Student: A phenylalanine sits among charged side chains on the strands of this site, in a DUF3617 family protein from Sphingobium. How do substitutions in a 77-residue minibinder change its fit there?

The target sequence is: MVTMGLRVLAAGMALTMATGPLAAGPPRLSALDTVQPGEWELRSLDREDAGQRRMCVRDPRQLLQTEHPRSQCRLFVVKDEPTAASVTYDCAQAGGGRTDVRVETPRLVQVRSQGVANGAPFSRTLEARRVGACR

The starting binder is: GRRIVEVDLTIHPAEGGRYKVMQLDRSDDPDERDGPVPPAIVERKTLAEARAAQEELERELRRRLPGAEIRLEYLEQ

Here is the predicted structure of the unmutated complex.
């Protein structure tokens, strides 16, 4: 007749590994995961600025800042969906803007962007299509 | 003429612990026949001041653009 209920107290102090916010790499955007790197043709659909140009896309996020292709810009996610994304980007003195993308295929992306580049406002509607390997 | 149908009022952190408040207007004219609409950007020293500026902008926009959809956002990296 001994009530030896073993009331075990395992108060192990859980060592929570406080990983602070990982140093931000560029934001991941689900829609861009499928976009293929390579040589891309950007065709302007704007009535006033129709035309096309090419760029080597090594990182699909380059399609988010086509008017600031050589700037180090900070990206802030507005919307992250499976086939669509929106960001605000800030290139400090070089300007900034907002870009919406819709990924139709890994080789075809619709881009709408508006902001300021080199002190001038811009608005762009682009059809971006991968045309090959970068040369 | 263009009609503004959407406005994004965003706050994001900037250099030196400051904050930028950005207003981006979107019209129902995707071709921008009256020219591009530039963003309005102001900078504040603190988040509290940035939120106050954002709220003042919202009040003005609701008065001036009563049919527009206004989004208030705080964006982090």
């Amino acid at each position: 007749m001994v009530t030896m209920g073993l009331r075990v107290l395992a108060a192990g102090m859980a060592l929570t590994m406080a990983t602070g916010p990982l140093a931000a790499g560029p934001p991941r955007l689900s829609a861009l995961d499928t976009v293929q790197p390579g040589e891309w043709e950007l065709r302007s659909l704007d009535r006033e600025d129709a035309g096309q140009r090419r760029m080597c896309v090594r990182d699909p996020r380059q399609l988010l800042q086509t008017e600031h292709p050589r700037s180090q810009c900070r990206l802030f996610v507005v919307k992250d969906e499976p086939t669509a994304a929106s960001v605000t980007y800030d290139c400090a003195q070089a300007g900034g803007g907002r870009t919406d993308v819709r990924v139709e295929t890994p080789r075809l992306v619709q881009v709408r962007s508006q902001g300021v580049a080199n002190g001038a406002p811009f608005s762009r509607t682009l059809e971006a299509r991968r045309v090959g390997a970068c040369r | 003429g263009r009609r503004i149908v959407e406005v994004d009022l965003t706050i994001h952190p900037a250099e030196g612990g400051r904050y930028k408040v950005m207003q981006l207007d979107r019209s129902d004219d995707p071709d921008e026949r009256d020219g591009p609409v530039p963003p309005a950007i102001v900078e504040r020293k603190t988040l509290a001041e940035a939120r106050a500026a954002q709220e003042e902008l919202e009040r003005e926009l609701r008065r001036r653009l009563p049919g527009a959809e206004i989004r208030l956002e705080y964006l982090e990296q």

Tutor: Every structure and outcome here is computed, reflecting how a model rates each variant's interface, with nothing measured. That phenylalanine is target F76, and the starting binder rests H12 and L75 against it. Each variant builds on the best so far, which we call the working design.

Student: What happens with L75F, on the binder's fourth strand?

Tutor: L75F comes out behind in the prediction. The leucine lies against target F76 and V78, while the variant cannot be placed reliably on the target. The ring may fit poorly, but there are no new contacts to confirm that. Leucine stays.

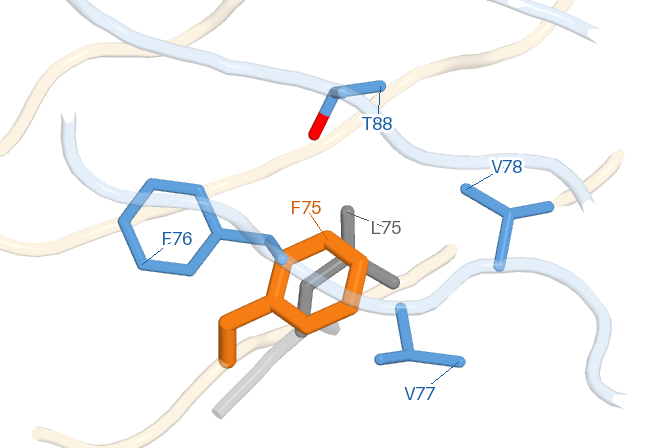
Binder L75F near target F76, V78 and T88, with the old side chain gray, the new one orange and target residues blue. Only one of the repeated predictions is pictured each time, with dashes for its possible hydrogen bonds; the text counts only contacts that most of the models share.

Student: And A14E, on the first strand?

Tutor: A14E is a far poorer predicted binder. Alanine only grazes target R74, and with glutamate no dependable arrangement of the complex emerges. Repulsion from nearby target D90 is one possible cause, so a neighboring arginine is not reason enough to add an acid.

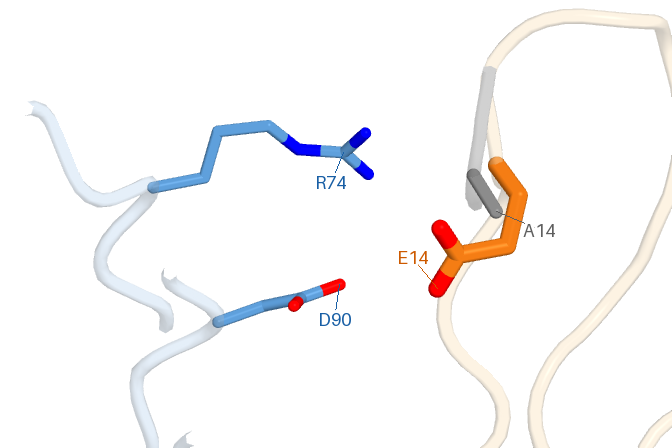
Binder A14E beside target R74 and D90.

Student: What about H12I, on the same strand?

Tutor: H12I comes out far ahead in the prediction and becomes the working design. Histidine touches target F76 and D90, hydrogen bonding to the latter; isoleucine keeps both neighbors without that bond. A branched hydrocarbon probably suits the aromatic ring better. Elsewhere, binder K20 gains a hydrogen bond to the target A92 backbone, and binder I41 meets target G96. Binder R26 loses both its salt bridge to target D100 and its like-charge approach to target R112.

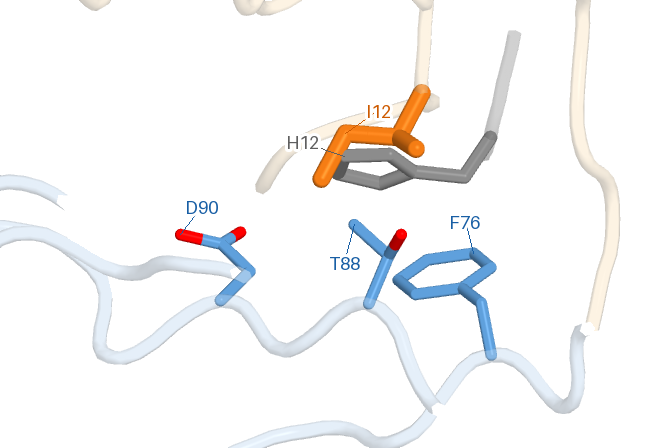
Binder H12I with target F76, T88 and D90.

Student: How does the loop substitution D28G fare?

Tutor: D28G is about level with the working design in the prediction, so it is not kept. Aspartate forms a salt bridge with target K79, whereas glycine just brushes target R112. That bridge seems to contribute little, as is common for ion pairs exposed to water.

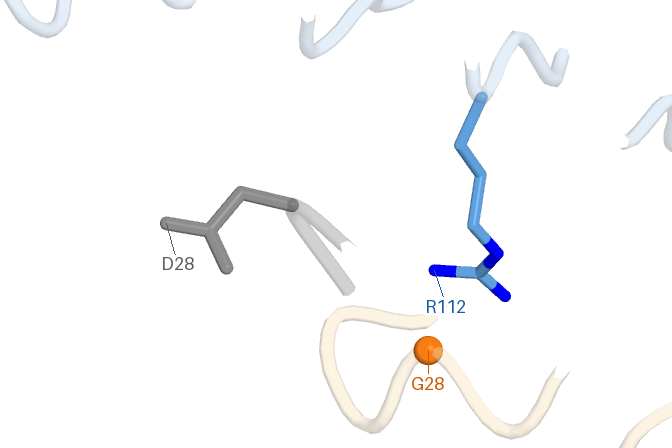
Binder D28G near target R112, with the old binder laid onto the new pose.

Student: What does L75I+Q77A do at the binder's tail end?

Tutor: The pair falls far behind in the prediction. In the working design, L75 contacts target F76 and T88, but isoleucine keeps only F76. Binder Q77 lies against target R74 and F76 and hydrogen bonds to R74 and the backbone of the target's own L75; alanine hardly reaches that surface. The binder also shifts, losing contacts at K20 and I41 while bringing its P36 onto target P121 and F122. Neither substitution can be blamed alone.

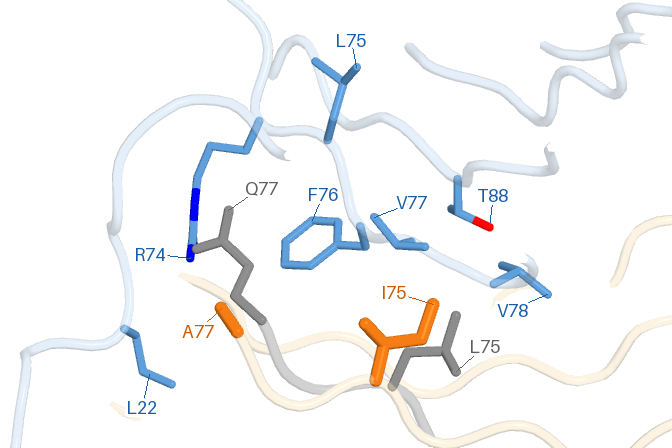
Binder L75I+Q77A facing target R74, L75, F76 and T88.

Student: And L24E, on the second strand?

Tutor: L24E makes a much poorer predicted binder. Leucine rests on target R98 and Q114, and the variant has no trustworthy placement. Although glutamate could in principle pair with arginine, the carbon stretches of these polar side chains may be better served by a nonpolar partner.

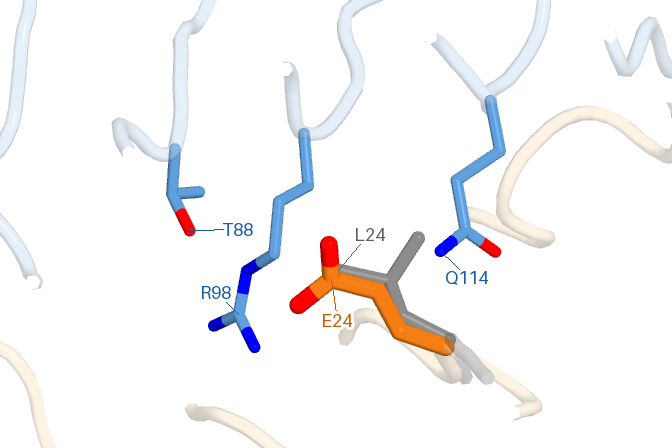
Binder L24E near target T88, R98 and Q114, with the variant laid onto the earlier pose.

Student: How does L75Y compare?

Tutor: L75Y comes out behind in the prediction. Tyrosine touches target F76 and V78 where leucine touches F76 and T88, and binder Q77 loses its hold on target R74. Together with the phenylalanine result, this suggests that a large ring is awkward here.

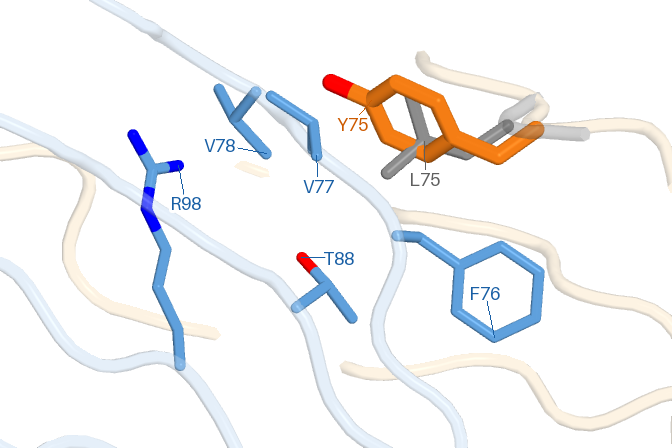
Binder L75Y among target F76, V78, T88 and R98.

Student: What about A14Q?

Tutor: A14Q leaves predicted binding about the same, and alanine stays. Glutamine turns a faint touch on target D90 into a hydrogen bond, but other contacts rearrange, and the salt bridge from binder E73 to target R98 disappears. Since glutamine is close to glutamate in size, charge is the likelier problem with A14E.

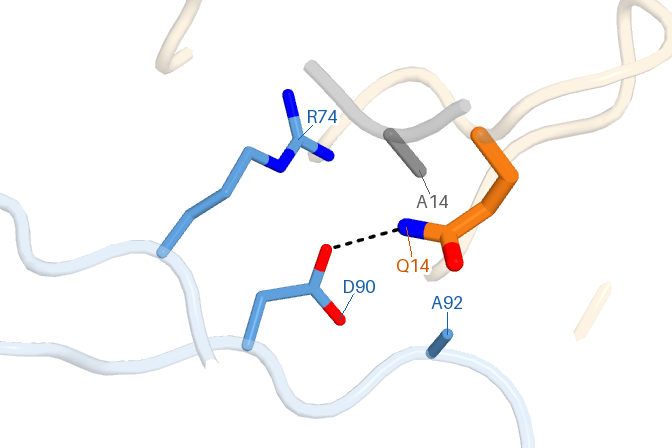
Binder A14Q with target R74, D90 and A92.

Student: And E15D, next along the strand?

Tutor: E15D roughly ties in the prediction and is set aside. Glutamate scarcely meets target R74 and A92, while the shorter aspartate forms a salt bridge with R74. The added ion pair brings no evident benefit.

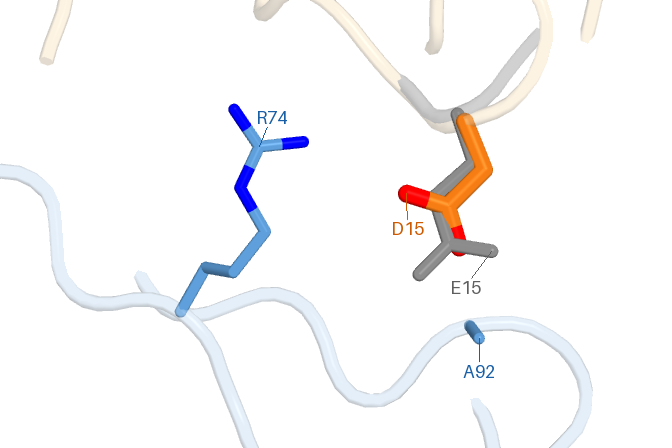
Binder E15D beside target R74 and A92.

Student: What comes of D25N, on the second strand?

Tutor: D25N is a better predicted binder and joins H12I in the working design. The backbone hydrogen bond to target Q114 persists, while the salt bridge to target R112 goes. The contacts alone don't explain the gain, though a neutral amide may be cheaper to withdraw from water than a carboxylate.

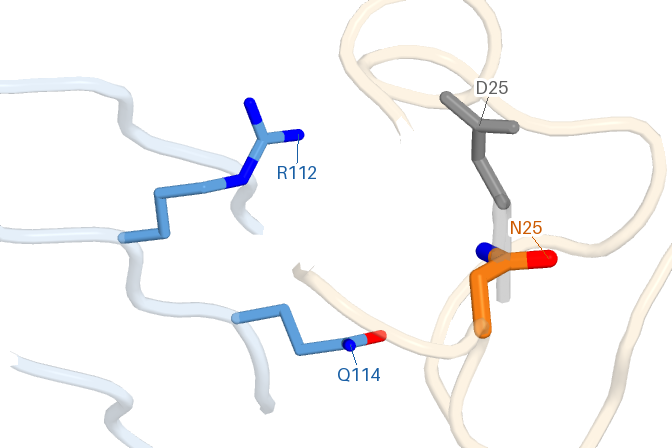
Binder D25N with target R112 and Q114.

Student: How about P30I, in the loop that follows?

Tutor: P30I comes out about even in the prediction, so the working design is unchanged. Proline only skims target R112, whereas isoleucine settles against target D100, V101, R102 and Q110. Binder D31 also gains a salt bridge to target R102, and binder E32 a backbone hydrogen bond to target R112. A broader interface does not automatically rate higher.

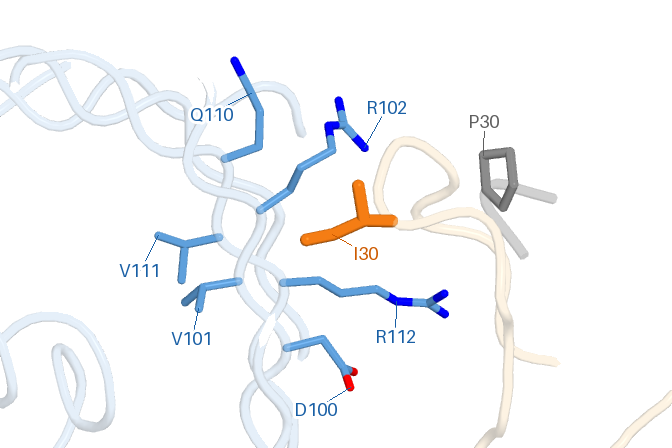
Binder P30I near target D100, V101, R102 and Q110, with the old binder laid onto the new pose.

Student: E76K reverses a charge. What is the result?

Tutor: E76K makes no real difference to predicted binding and is not adopted. Either side chain at this loop position has only glancing contact with target F76, so its charge probably has little to act on.

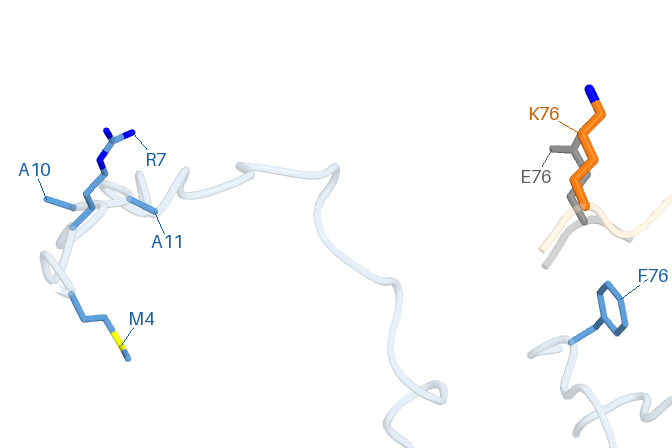
Binder E76K with target M4, R7, A10, A11 and F76.

Student: And S27N+I41T?

Tutor: That variant is a far poorer predicted binder. In the binder's loop, S27 hydrogen bonds to target D100, while asparagine merely grazes target S123. On the third strand, I41 covers target G96 and V116, and threonine makes no lasting contact. The binder shifts, and its N25 loses the backbone bond to target Q114. Losing nonpolar cover could matter, but the two effects cannot be separated.

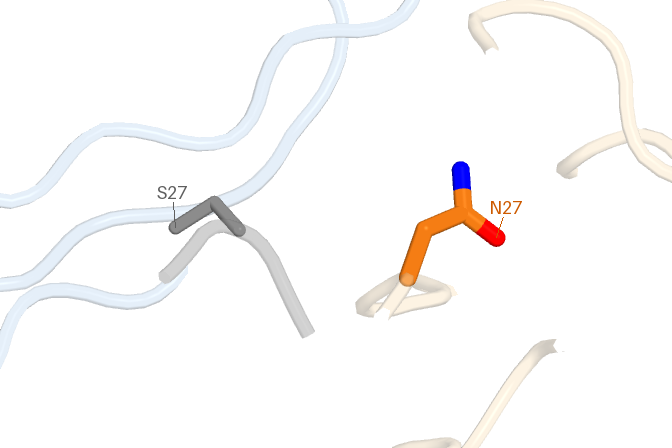
Binder S27N, with the old binder laid onto the new pose and no target residue close enough to draw.

Student: What does D31T do?

Tutor: With D31T the prediction stays about level, and the working design stands. Neither aspartate nor threonine at this loop position holds a steady contact with the target, which fits the lack of effect.

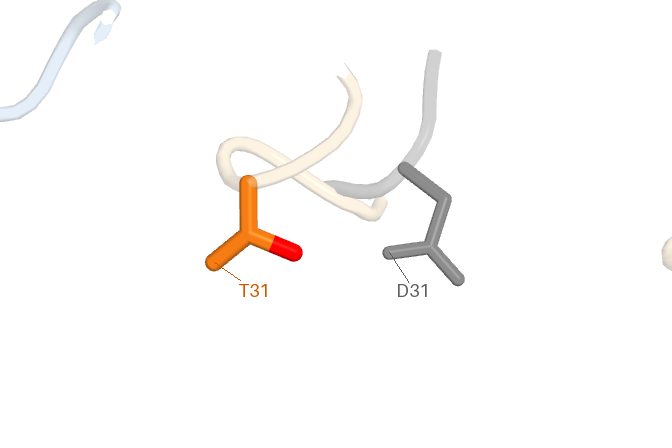
Binder D31T, with the old binder laid onto the new pose and no target residue within drawing range.

Student: And R51K, in the helix?

Tutor: R51K is an equally good predicted binder, more or less, and is not carried forward. It preserves the positive charge, and neither residue engages the target consistently. A backbone hydrogen bond appears between binder E32 and target R112, to no apparent advantage.

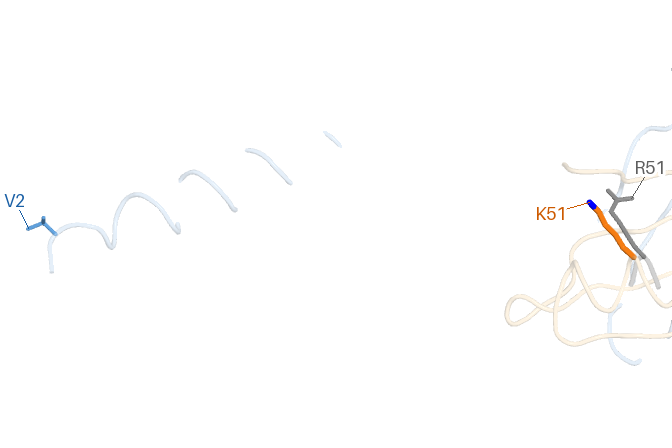
Binder R51K with target V2.

Student: What happens with P30I+D31T together?

Tutor: P30I+D31T comes out ahead in the prediction, and both enter the working design. Isoleucine again replaces proline's slight contact with packing against target D100, V101, R102 and Q110, while threonine lightly touches target R102 and T125. Each is neutral alone, so the gain belongs to the combination. Perhaps the loop sits more comfortably with an uncharged neighbor beside the isoleucine, even without the salt bridge to target R102.

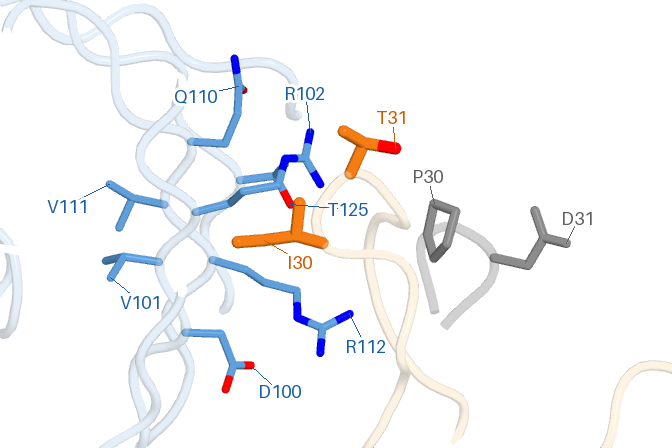
Binder P30I+D31T near target D100, V101, R102, Q110 and T125, with the old binder laid onto the new pose.

Student: How does N25Y+E32N fare?

Tutor: It is a poorer predicted binder. Tyrosine keeps the backbone bond to target Q114 and leans on that residue, but loses the additional hydrogen bond asparagine now makes to it. At binder position 32, faint contacts with target R112 and T125 vanish. The lost bond is a plausible cause, although neither substitution is isolated.

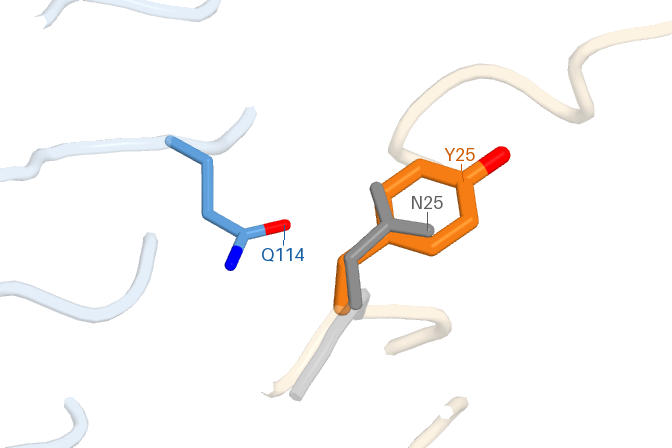
Binder N25Y beside target Q114.

Student: And K20H+S27D?

Tutor: The prediction puts K20H+S27D behind. From the second strand, lysine lies along target D90, forms a salt bridge with it and reaches the target A92 backbone. The shorter, mostly neutral histidine offers only a hydrogen bond to D90. Binder position 27 trades a slight touch on target R112 for one on target D100, bringing two acids near each other. Either change might contribute.

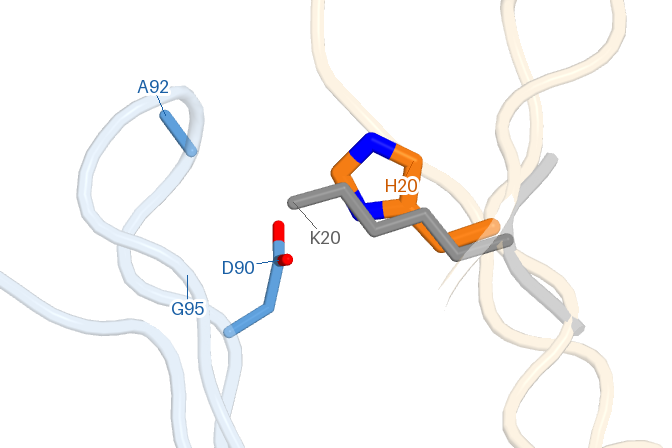
Binder K20H with target D90, A92 and G95.

Student: What about Q77F?

Tutor: Q77F is a poorer predicted binder, so glutamine remains. Glutamine lies against target R74 and F76; phenylalanine keeps F76 but exchanges R74 for target A23. Binder I30 adds contacts with target V111 and R112 without making up the difference. A flexible polar residue may better suit this spot between a ring and a charge.

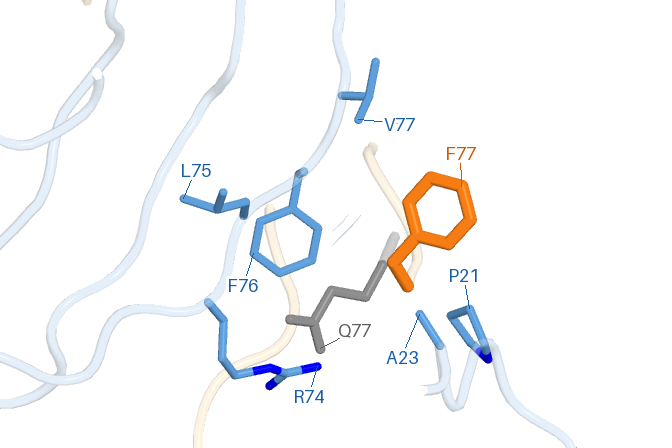
Binder Q77F among target A23, R74 and F76.

Student: Which design is best overall?

Tutor: The one carrying H12I+D25N+P30I+D31T. It is a far better predicted binder than the start, and its interface is modelled with confidence.

Its sequence is: GRRIVEVDLTIIPAEGGRYKVMQLNRSDDITERDGPVPPAIVERKTLAEARAAQEELERELRRRLPGAEIRLEYLEQ

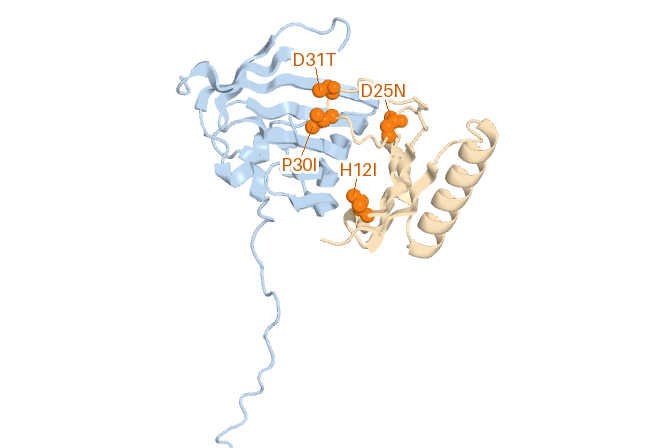
The whole final complex, with the target pale blue, the binder pale orange and side chains that differ from the start as orange spheres.

Student: So what does this target want from a binder?

Tutor: The predictions favor aliphatic side chains laid across its strands: binder I12 and L75 on target F76, binder L24 on target R98 and Q114, and probably binder I41 on target G96 and V116. Binder I30 helps around target D100 to R102 when paired with T31 in the same loop.

Around these, they favor well-placed polar groups, most clearly a neutral asparagine at binder position 25 against target Q114. They also support keeping binder Q77 beside target R74 and F76 and, less certainly, binder K20 on target D90.

They disfavor aromatic rings at binder positions 75 and 77, and glutamate at 14 or 24 despite the nearby target arginines. On this charged surface, an extra salt bridge alone is a poor guide to predicted binding.